Target, an imm11 family protein from Gammaproteobacteria (possibly one domain of it): MSVPAGGAAFGACQKVKANAPPPDLEGRFSGYWLVSQRLKQVFESIDPDGFNFLACNYTLPDGSNGPPHYLCDVVRMMAALDEEKSTYQVRTGHEFETGKPFRIMTFAGGAHLAFKKDLVGSAHVFRMAEKKSSVICDRMMYTAIRKAGIGVKPVSGGLLWRDAADM

Starting binder, an 86-residue minibinder: SFKLLDEILKEFEEGKDAKEAEVVEELYDEDGNLVKRIVLENGATLDFTESDEDGENPIPYKIKLKGDTLIVEYSDGFTLSIPLNQ

The site on the target was a mostly greasy surface of strands, including Tyr32, Leu34, Phe53, Leu54, Tyr58 and Leu71, flanked by loops that carried Phe29, Leu60 and Pro61. It also held positive charges, notably Arg28, Arg91 and Lys131. The starting binder met it with Phe2 and the first helix on one part, and with its last strand, residues 78 to 82, on another. That strand paired backbone to backbone with the target's Asn57 and Thr59.

All structures here were computed, and the effect of each mutation was inferred from how a structure prediction model scored the interface; nothing was measured. In every round, mutations were made together on the running best, which at first was the starting binder.

## Round 1: positions 5, 48 and 81

The mutations were Leu5Met, Phe48Thr and Ser81Pro. Leu5, in the first helix, packed against the target's Phe29, Tyr32 and Leu71. Phe48, in strand 3, lay against Phe29 and Ser30. Ser81, in strand 6, paired through its backbone with Asn57.

Following Leu5Met, Phe48Thr and Ser81Pro, this binder was predicted to bind the target far less tightly. The model could no longer place it with confidence, so no new contacts can be read. Proline suits a paired strand poorly, which may have contributed, but the three changes were not separated. The starting binder stayed the running best.

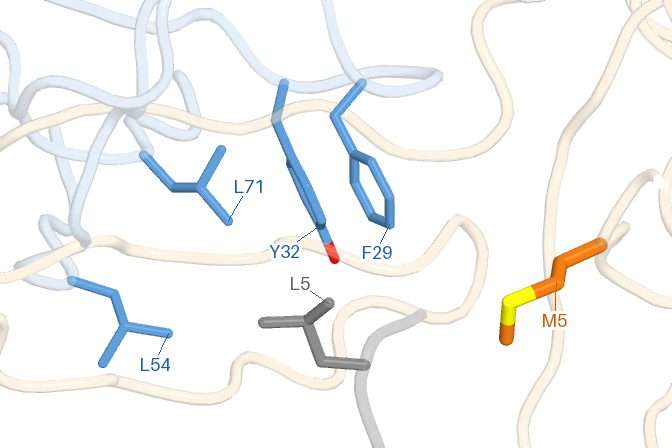
Leu5Met, with the variant laid onto the earlier design's pose, near target residues Phe29, Tyr32, Leu54 and Leu71; old side chain gray, new one orange, target residues blue. Only one of the repeated predictions is pictured each time, with dashes for its possible hydrogen bonds; a bond that most other predictions lack is treated as absent in the text.

## Round 2: positions 31, 74 and 78

The mutations were Asp31Glu, Tyr74Asp and Phe78Trp. Asp31, in a loop, only grazed the target's Ile104, Lys131 and Lys132. Tyr74, in strand 5, packed on Arg28 and hydrogen-bonded to its backbone. Phe78, in strand 6, sat against Arg28, Tyr58, Leu60 and Pro61.

Affinity annotation (Asp31Glu, Tyr74Asp, Phe78Trp): a predicted steep decline from the running best. Again the binder had no dependable placement. Tyr74Asp removed an aromatic ring from the interface, a plausible part of the loss, though the larger Trp78 could equally have mattered. None of the three was kept.

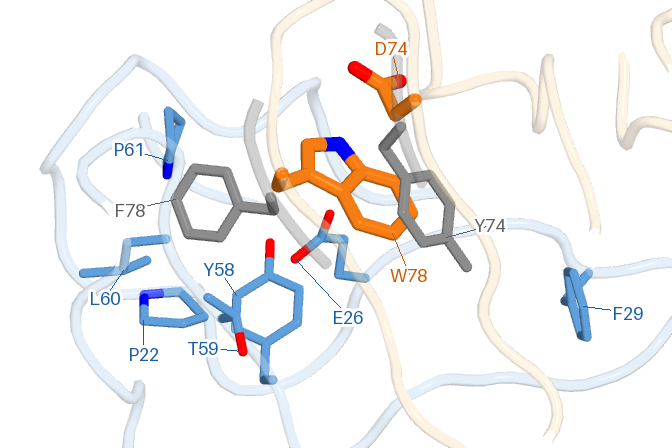
Phe78Trp and Tyr74Asp, with target residues including Phe29, Tyr58, Leu60 and Pro61.

## Round 3: positions 4, 32, 53 and 78

The mutations were Leu4Arg, Gly32Asp, Glu53Ala and Phe78Met. Leu4, in the first helix, packed on the target's Ser30 and Tyr32, and its backbone hydrogen-bonded to Tyr32. Gly32, in a loop, skimmed Ile104. Glu53, also in a loop, lay against Leu160, and Phe78 had the contacts described in Round 2.

The variant carrying all four was scored against the running best, and its predicted binding was judged better. Asp32 now formed a salt bridge with Arg91, while Arg4 kept both contacts with Tyr32. Met78 still covered Tyr58, Leu60 and Pro61, and Ala53 touched nothing steadily. The pose shifted, and the binder's Asp29 and Glu30 gained salt bridges with Arg28 and Lys131. Added negative charge facing a positive target patch is a likely reason, though no single mutation was isolated. All four were carried forward in the new running best.

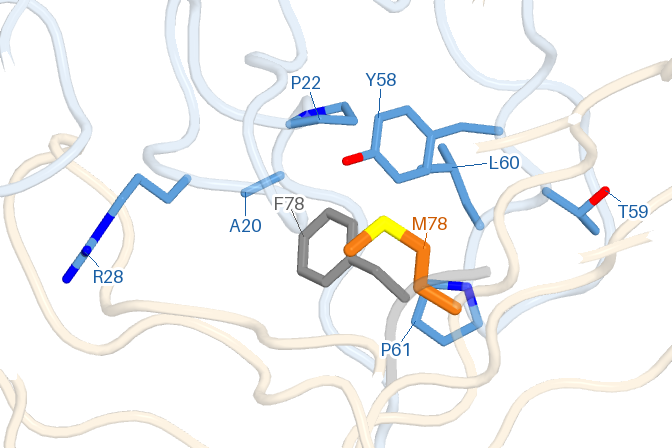
Phe78Met, with target residues including Arg28, Tyr58, Leu60 and Pro61.

## Round 4: positions 43, 56 and 75

The mutations were Gly43Ser, Glu56Lys and Ser75Glu. All three positions were in loops, and none had a steady contact with the target.

Following Gly43Ser, Glu56Lys and Ser75Glu, this binder was predicted to bind the target less tightly. Lys56 merely brushed Ala12 and Gln14, and the other two still touched nothing. The pose moved, however: Asp29 lost its salt bridge with Arg28, and Glu30 lost contacts with Arg91 and Ile104. The decline may reflect those losses, although Leu5 regained Phe29 and other contacts appeared. The Round 3 design remained the running best.

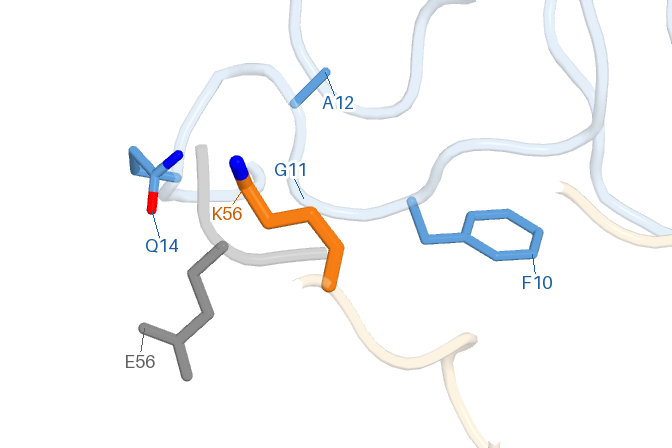
Glu56Lys, with the old binder laid onto the new pose, near target residues Phe10, Gly11, Ala12 and Gln14.

## Round 5: positions 74, 75 and 78

The mutations were Tyr74Glu, Ser75Phe and Met78Gln. In the running best, Tyr74 packed on the target's Tyr58, and Met78 covered Tyr58, Leu60 and Pro61. Ser75 had no steady contact.

Affinity annotation (Tyr74Glu, Ser75Phe, Met78Gln): a predicted drop far below the running best. The model offered no trustworthy pose. Two side chains that had packed on a greasy patch became polar or charged, which probably suited it badly. The running best was unchanged.

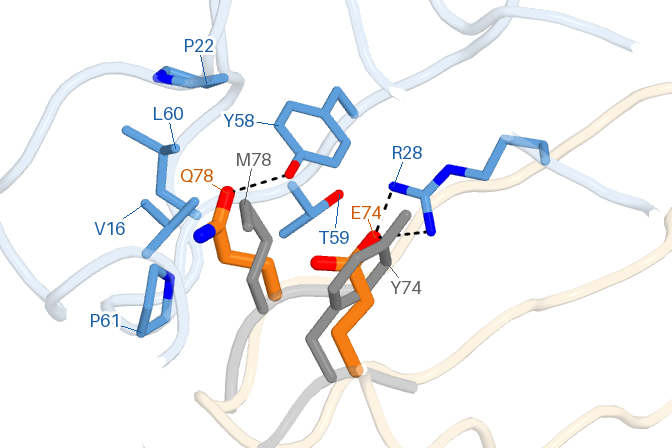
Met78Gln and Tyr74Glu, with target residues including Arg28, Tyr58, Leu60 and Pro61.

## Round 6: positions 31, 45 and 50

The mutations were Asp31Glu, Thr45Ala and Glu50Tyr. Since Round 3, Asp31 had been well engaged: it hydrogen-bonded to the target's Thr106 and to the backbone of Phe107, and made a salt bridge with Lys131. Thr45, in strand 3, just reached Ser30, and Glu50, in the same strand, had no steady contact.

The triple variant was scored against the running best, and its predicted binding was judged far worse. Glu31 held none of the contacts of Asp31, and the neighboring Asp29 and Glu30 lost theirs with Arg28, Arg91 and Ile104. Glutamate has the same charge but is longer, so size may have mattered here. The mutations were dropped.

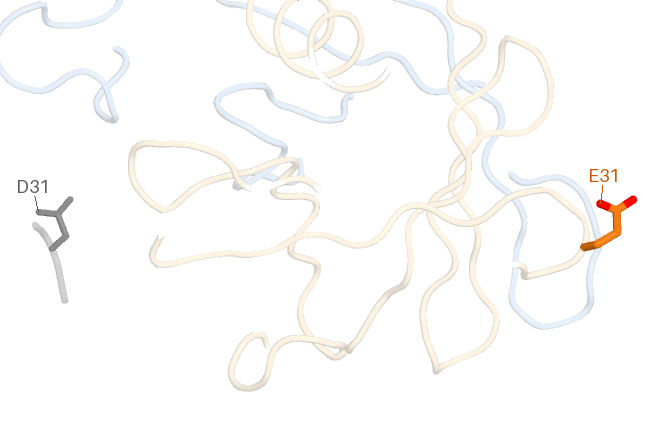
Asp31Glu, with the old binder laid onto the new pose; no target residue is close enough to be drawn.

## Round 7: positions 4, 23, 32 and 79

The mutations were Arg4Leu, Val23Ile, Asp32Gly and Thr79Ile. Two of them restored starting residues. Arg4 touched the target's Tyr32 with side chain and backbone, Asp32 held Arg91 in a salt bridge, and Thr79, in strand 6, paired through its backbone with Thr59. Val23, in strand 1, made no steady contact.

Following Arg4Leu, Val23Ile, Asp32Gly and Thr79Ile, this binder was predicted to bind the target far less tightly. Leu4 and Ile79 kept the earlier contacts, but Gly32 lost Arg91, and Asp29 lost Arg28. Missing charge pairs are the likeliest reason, without proof that Asp32Gly alone was responsible. The running best stood.

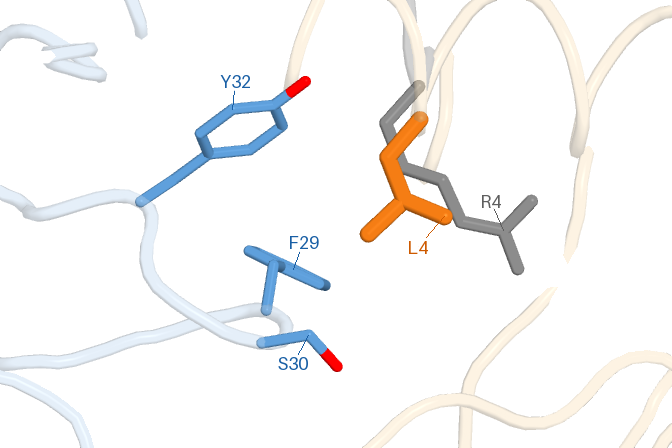
Arg4Leu, with target residues Phe29, Ser30 and Tyr32.

## Round 8: positions 49, 78 and 80

The mutations were Thr49Ile, Met78Gln and Leu80Gly. Thr49, in strand 3, paired with the backbone of the target's Arg28 and packed on it. Met78 covered Tyr58, Leu60 and Pro61. Leu80, in strand 6, packed on Leu34, Cys56 and Tyr58.

Affinity annotation (Thr49Ile, Met78Gln, Leu80Gly): a predicted large decline from the running best. No reliable pose emerged. Glycine has no side chain to cover the greasy surface that Leu80 had filled, a reasonable partial explanation. Nothing was carried forward.

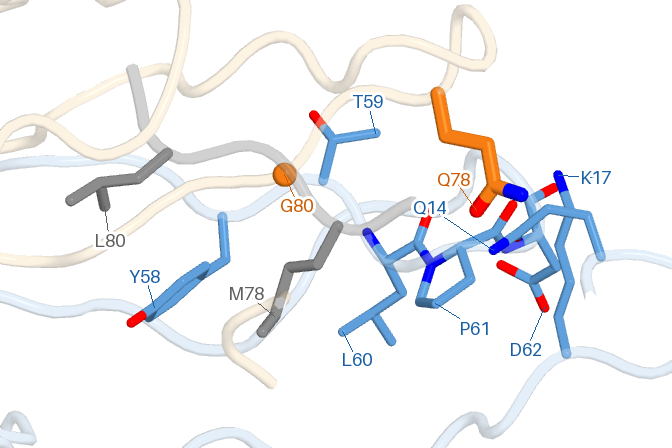
Met78Gln and Leu80Gly, with the variant laid onto the earlier design's pose, near target residues including Tyr58, Thr59, Leu60 and Pro61.

## Round 9: positions 4, 61 and 74

The mutations were Arg4Asp, Tyr61Asn and Tyr74Ile. Arg4 and Tyr74 packed on the target's Tyr32 and Tyr58 respectively, and the backbone of Arg4 also bonded to Tyr32. Tyr61, in strand 4, had no steady contact.

This variant was scored against the running best, and its predicted binding was judged far worse. The binder could not be placed confidently. Two aromatic rings were lost and a charge was reversed; any of these might have contributed. The running best held.

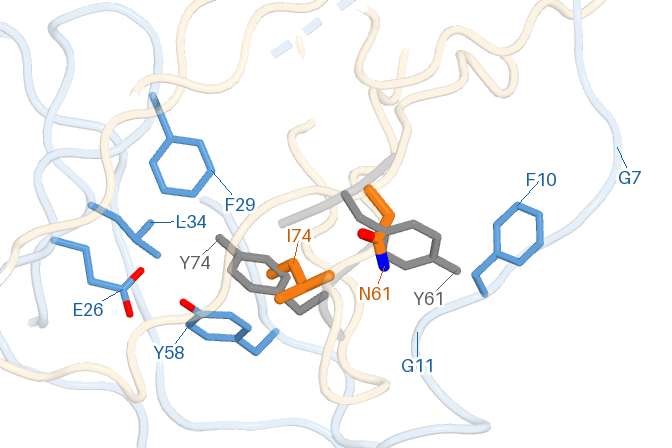
Tyr74Ile and Tyr61Asn, with target residues including Phe29, Leu34 and Tyr58.

## Round 10: positions 4, 29 and 30

The mutations were Arg4His, Asp29Asn and Glu30Gln. Arg4 still had its Tyr32 contacts. In the loop, Asp29 formed a salt bridge with the target's Arg28. Glu30 reached Arg91, Ile104, Thr106, Lys131 and Ser133, with a salt bridge to the lysine.

Following Arg4His, Asp29Asn and Glu30Gln, this binder was predicted to bind the target about as tightly as the running best. His4 kept the contacts with Tyr32, but Asn29 touched nothing steadily and Gln30 retained only Ile104. Asp31 also lost its hydrogen bonds. The contacts do not explain how so much could go at so little predicted cost. With no gain, the running best was retained.

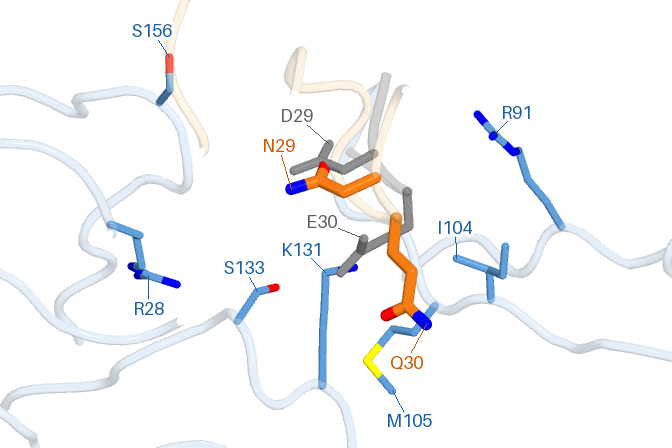
Glu30Gln and Asp29Asn, with target residues including Arg28, Arg91, Ile104 and Lys131.

## Round 11: positions 26, 48 and 79

The mutations were Glu26Leu, Phe48Ile and Thr79Ser. Phe48 packed on the target's Phe29, and Thr79 paired through its backbone with Thr59. Glu26, in strand 1, made no steady contact.

Affinity annotation (Glu26Leu, Phe48Ile, Thr79Ser): a predicted decline, and a large one, from the running best. Ser79 kept its pairing, Ile48 lost Phe29, and Leu26 gained nothing. Asp29 and Glu30 also gave up contacts with Arg28 and Ser133. These modest losses do not clearly account for so large a fall. The mutations were set aside.

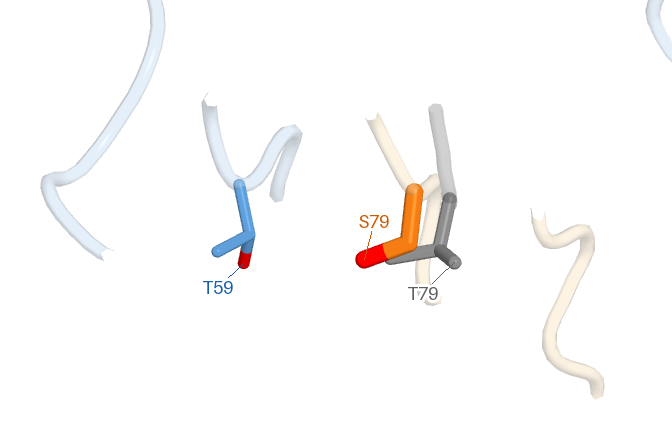
Thr79Ser, with target residue Thr59.

## Round 12: positions 32, 53, 54 and 76

The mutations were Asp32Glu, Ala53Val, Asp54His and Asp76Gly, all in loops. Asp32 held the target's Arg91 in a salt bridge, and Asp76 scarcely reached Pro61. Ala53 and Asp54 had no steady contact.

The four-mutation variant was scored against the running best, and its predicted binding was judged worse. Glu32 kept Arg91 and added packing on Ala108, so that position did not obviously fail. His54 only brushed Lys15, and Gly76 was no closer than before. Losing two negative charges against a target rich in positive ones may have hurt. The Round 3 design was still the running best.

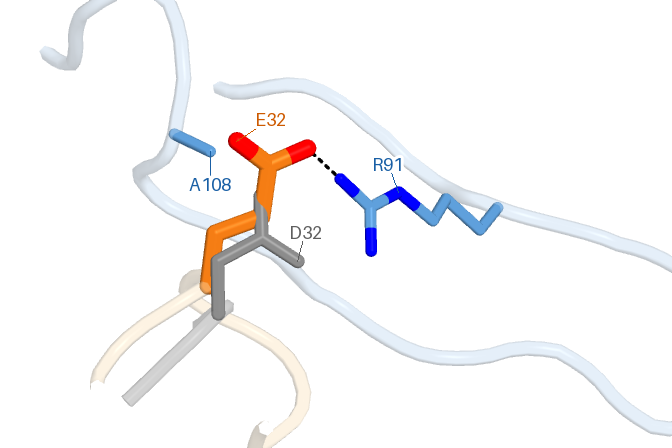
Asp32Glu, with target residues Arg91 and Ala108.

## Round 13: positions 6, 44 and 79

The mutations were Asp6Gln, Ala44Asp and Thr79Lys. Asp6, in the first helix, and Ala44, in strand 3, had no steady contact with the target. Thr79 paired through its backbone with Thr59.

Following Asp6Gln, Ala44Asp and Thr79Lys, this binder was predicted to bind the target more tightly. Lys79 kept the pairing, and the other two still touched nothing. Two contacts even disappeared: Lys3 with Tyr32, and Asp29 with Arg28. The contacts therefore do not explain the gain. All three mutations were carried forward in a new running best.

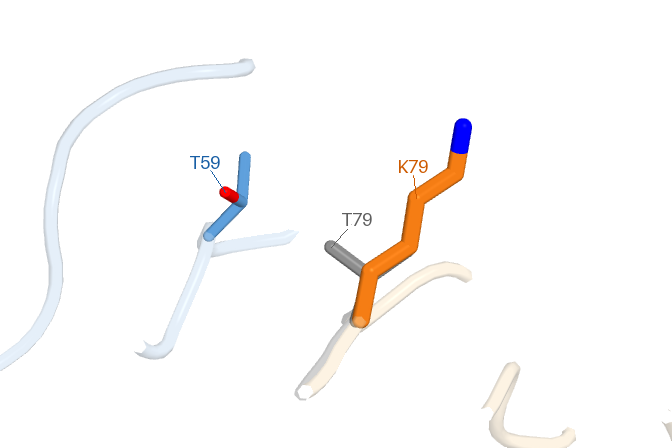
Thr79Lys, with target residue Thr59.

## Round 14: positions 40, 48 and 75

The mutations were Leu40Gln, Phe48Val and Ser75Glu. Leu40, in strand 2, and Ser75 made no steady contact with the target, while Phe48 packed on Phe29.

Affinity annotation (Leu40Gln, Phe48Val, Ser75Glu): a predicted improvement over the running best. None of the new residues touched the target steadily. The pose shifted, so that the backbone of Phe2 bonded to Tyr32 and Asp73, and that of Lys3 to Tyr32, while Glu30 lost several contacts. Firmer anchoring at the start of the chain may be the reason. The three mutations joined the running best.

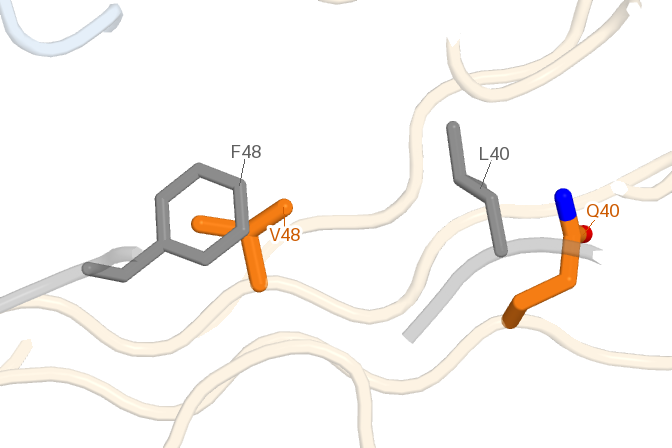
Phe48Val and Leu40Gln, with the old binder laid onto the new pose; no target residue is close enough to be drawn.

## Round 15: positions 1, 2 and 28

The mutations were Ser1His, Phe2Lys and Tyr28His. Ser1 packed on the target's Asn52 and hydrogen-bonded to it. Phe2 was packed among Tyr32, Asn52, Phe53, Leu54, Leu71, Cys72 and Asp73, with backbone bonds to Tyr32 and Asp73. Tyr28, in strand 1, paired with His94 and packed on it and Phe96.

The triple variant was scored against the running best, and its predicted binding was judged far worse. His28 kept its contacts, but Lys2 scarcely met Tyr32, and His1 made only passing touches. Lys3 and Arg4 lost their backbone bonds to Tyr32 as well. A charged lysine probably suits this greasy pocket poorly. The mutations were rejected.

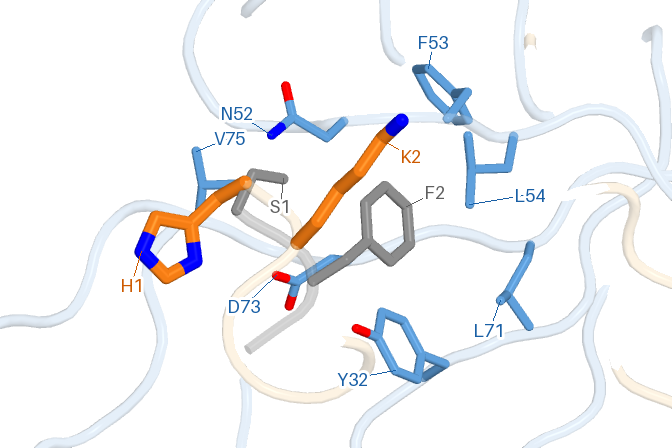
Phe2Lys and Ser1His, with target residues including Tyr32, Phe53, Leu54 and Leu71.

## The final design

The Round 14 design was the overall best, predicted to bind far better than the starting binder: SFKRLQEILKEFEEGKDAKEAEVVEELYDEDDNLVKRIVQENGDTLDVTESDADGENPIPYKIKLKGDTLIVEYEDGMKLSIPLNQ

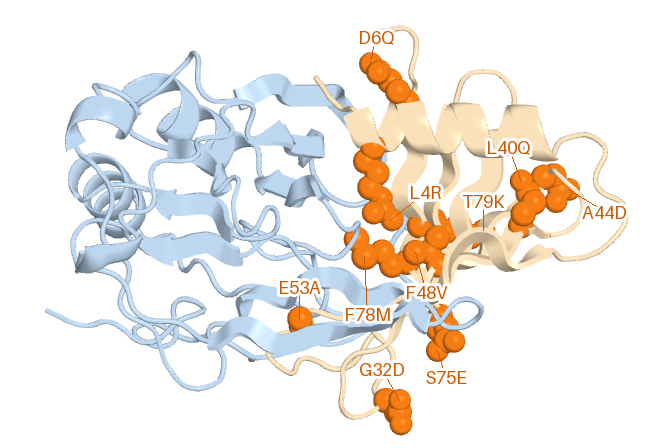
The whole final complex, target pale blue and binder pale orange, with the side chains that differ from the start as orange spheres.

## What this target wants from a binder

The predictions favored a large greasy anchor at position 2, where Phe2 filled the pocket around Tyr32, Phe53, Leu54 and Leu71. Leu5 and Leu80 supported it on nearby greasy surface, and the variants that altered them did far worse. At 78, Met appeared in a gain, whereas Trp and Gln appeared only in heavy losses. Tyr74, which met Arg28 in the final model, was never replaced without a large predicted loss.

Acids suited the positive patch. In the final model Glu30 and Asp31 paired with Arg91, Asp54 with Lys131, and Asp76 with Arg28. Asp31 seemed particular about length, but the neutral swaps at 29 and 30 were tolerated together. Strand 6 paired through its backbone, so position 79 accepted Lys, while proline at 81 is best avoided.

Because mutations came in groups, these remain leanings. Position 4 took Arg or His without predicted harm, and Ser75Glu appeared in both a loss and a gain.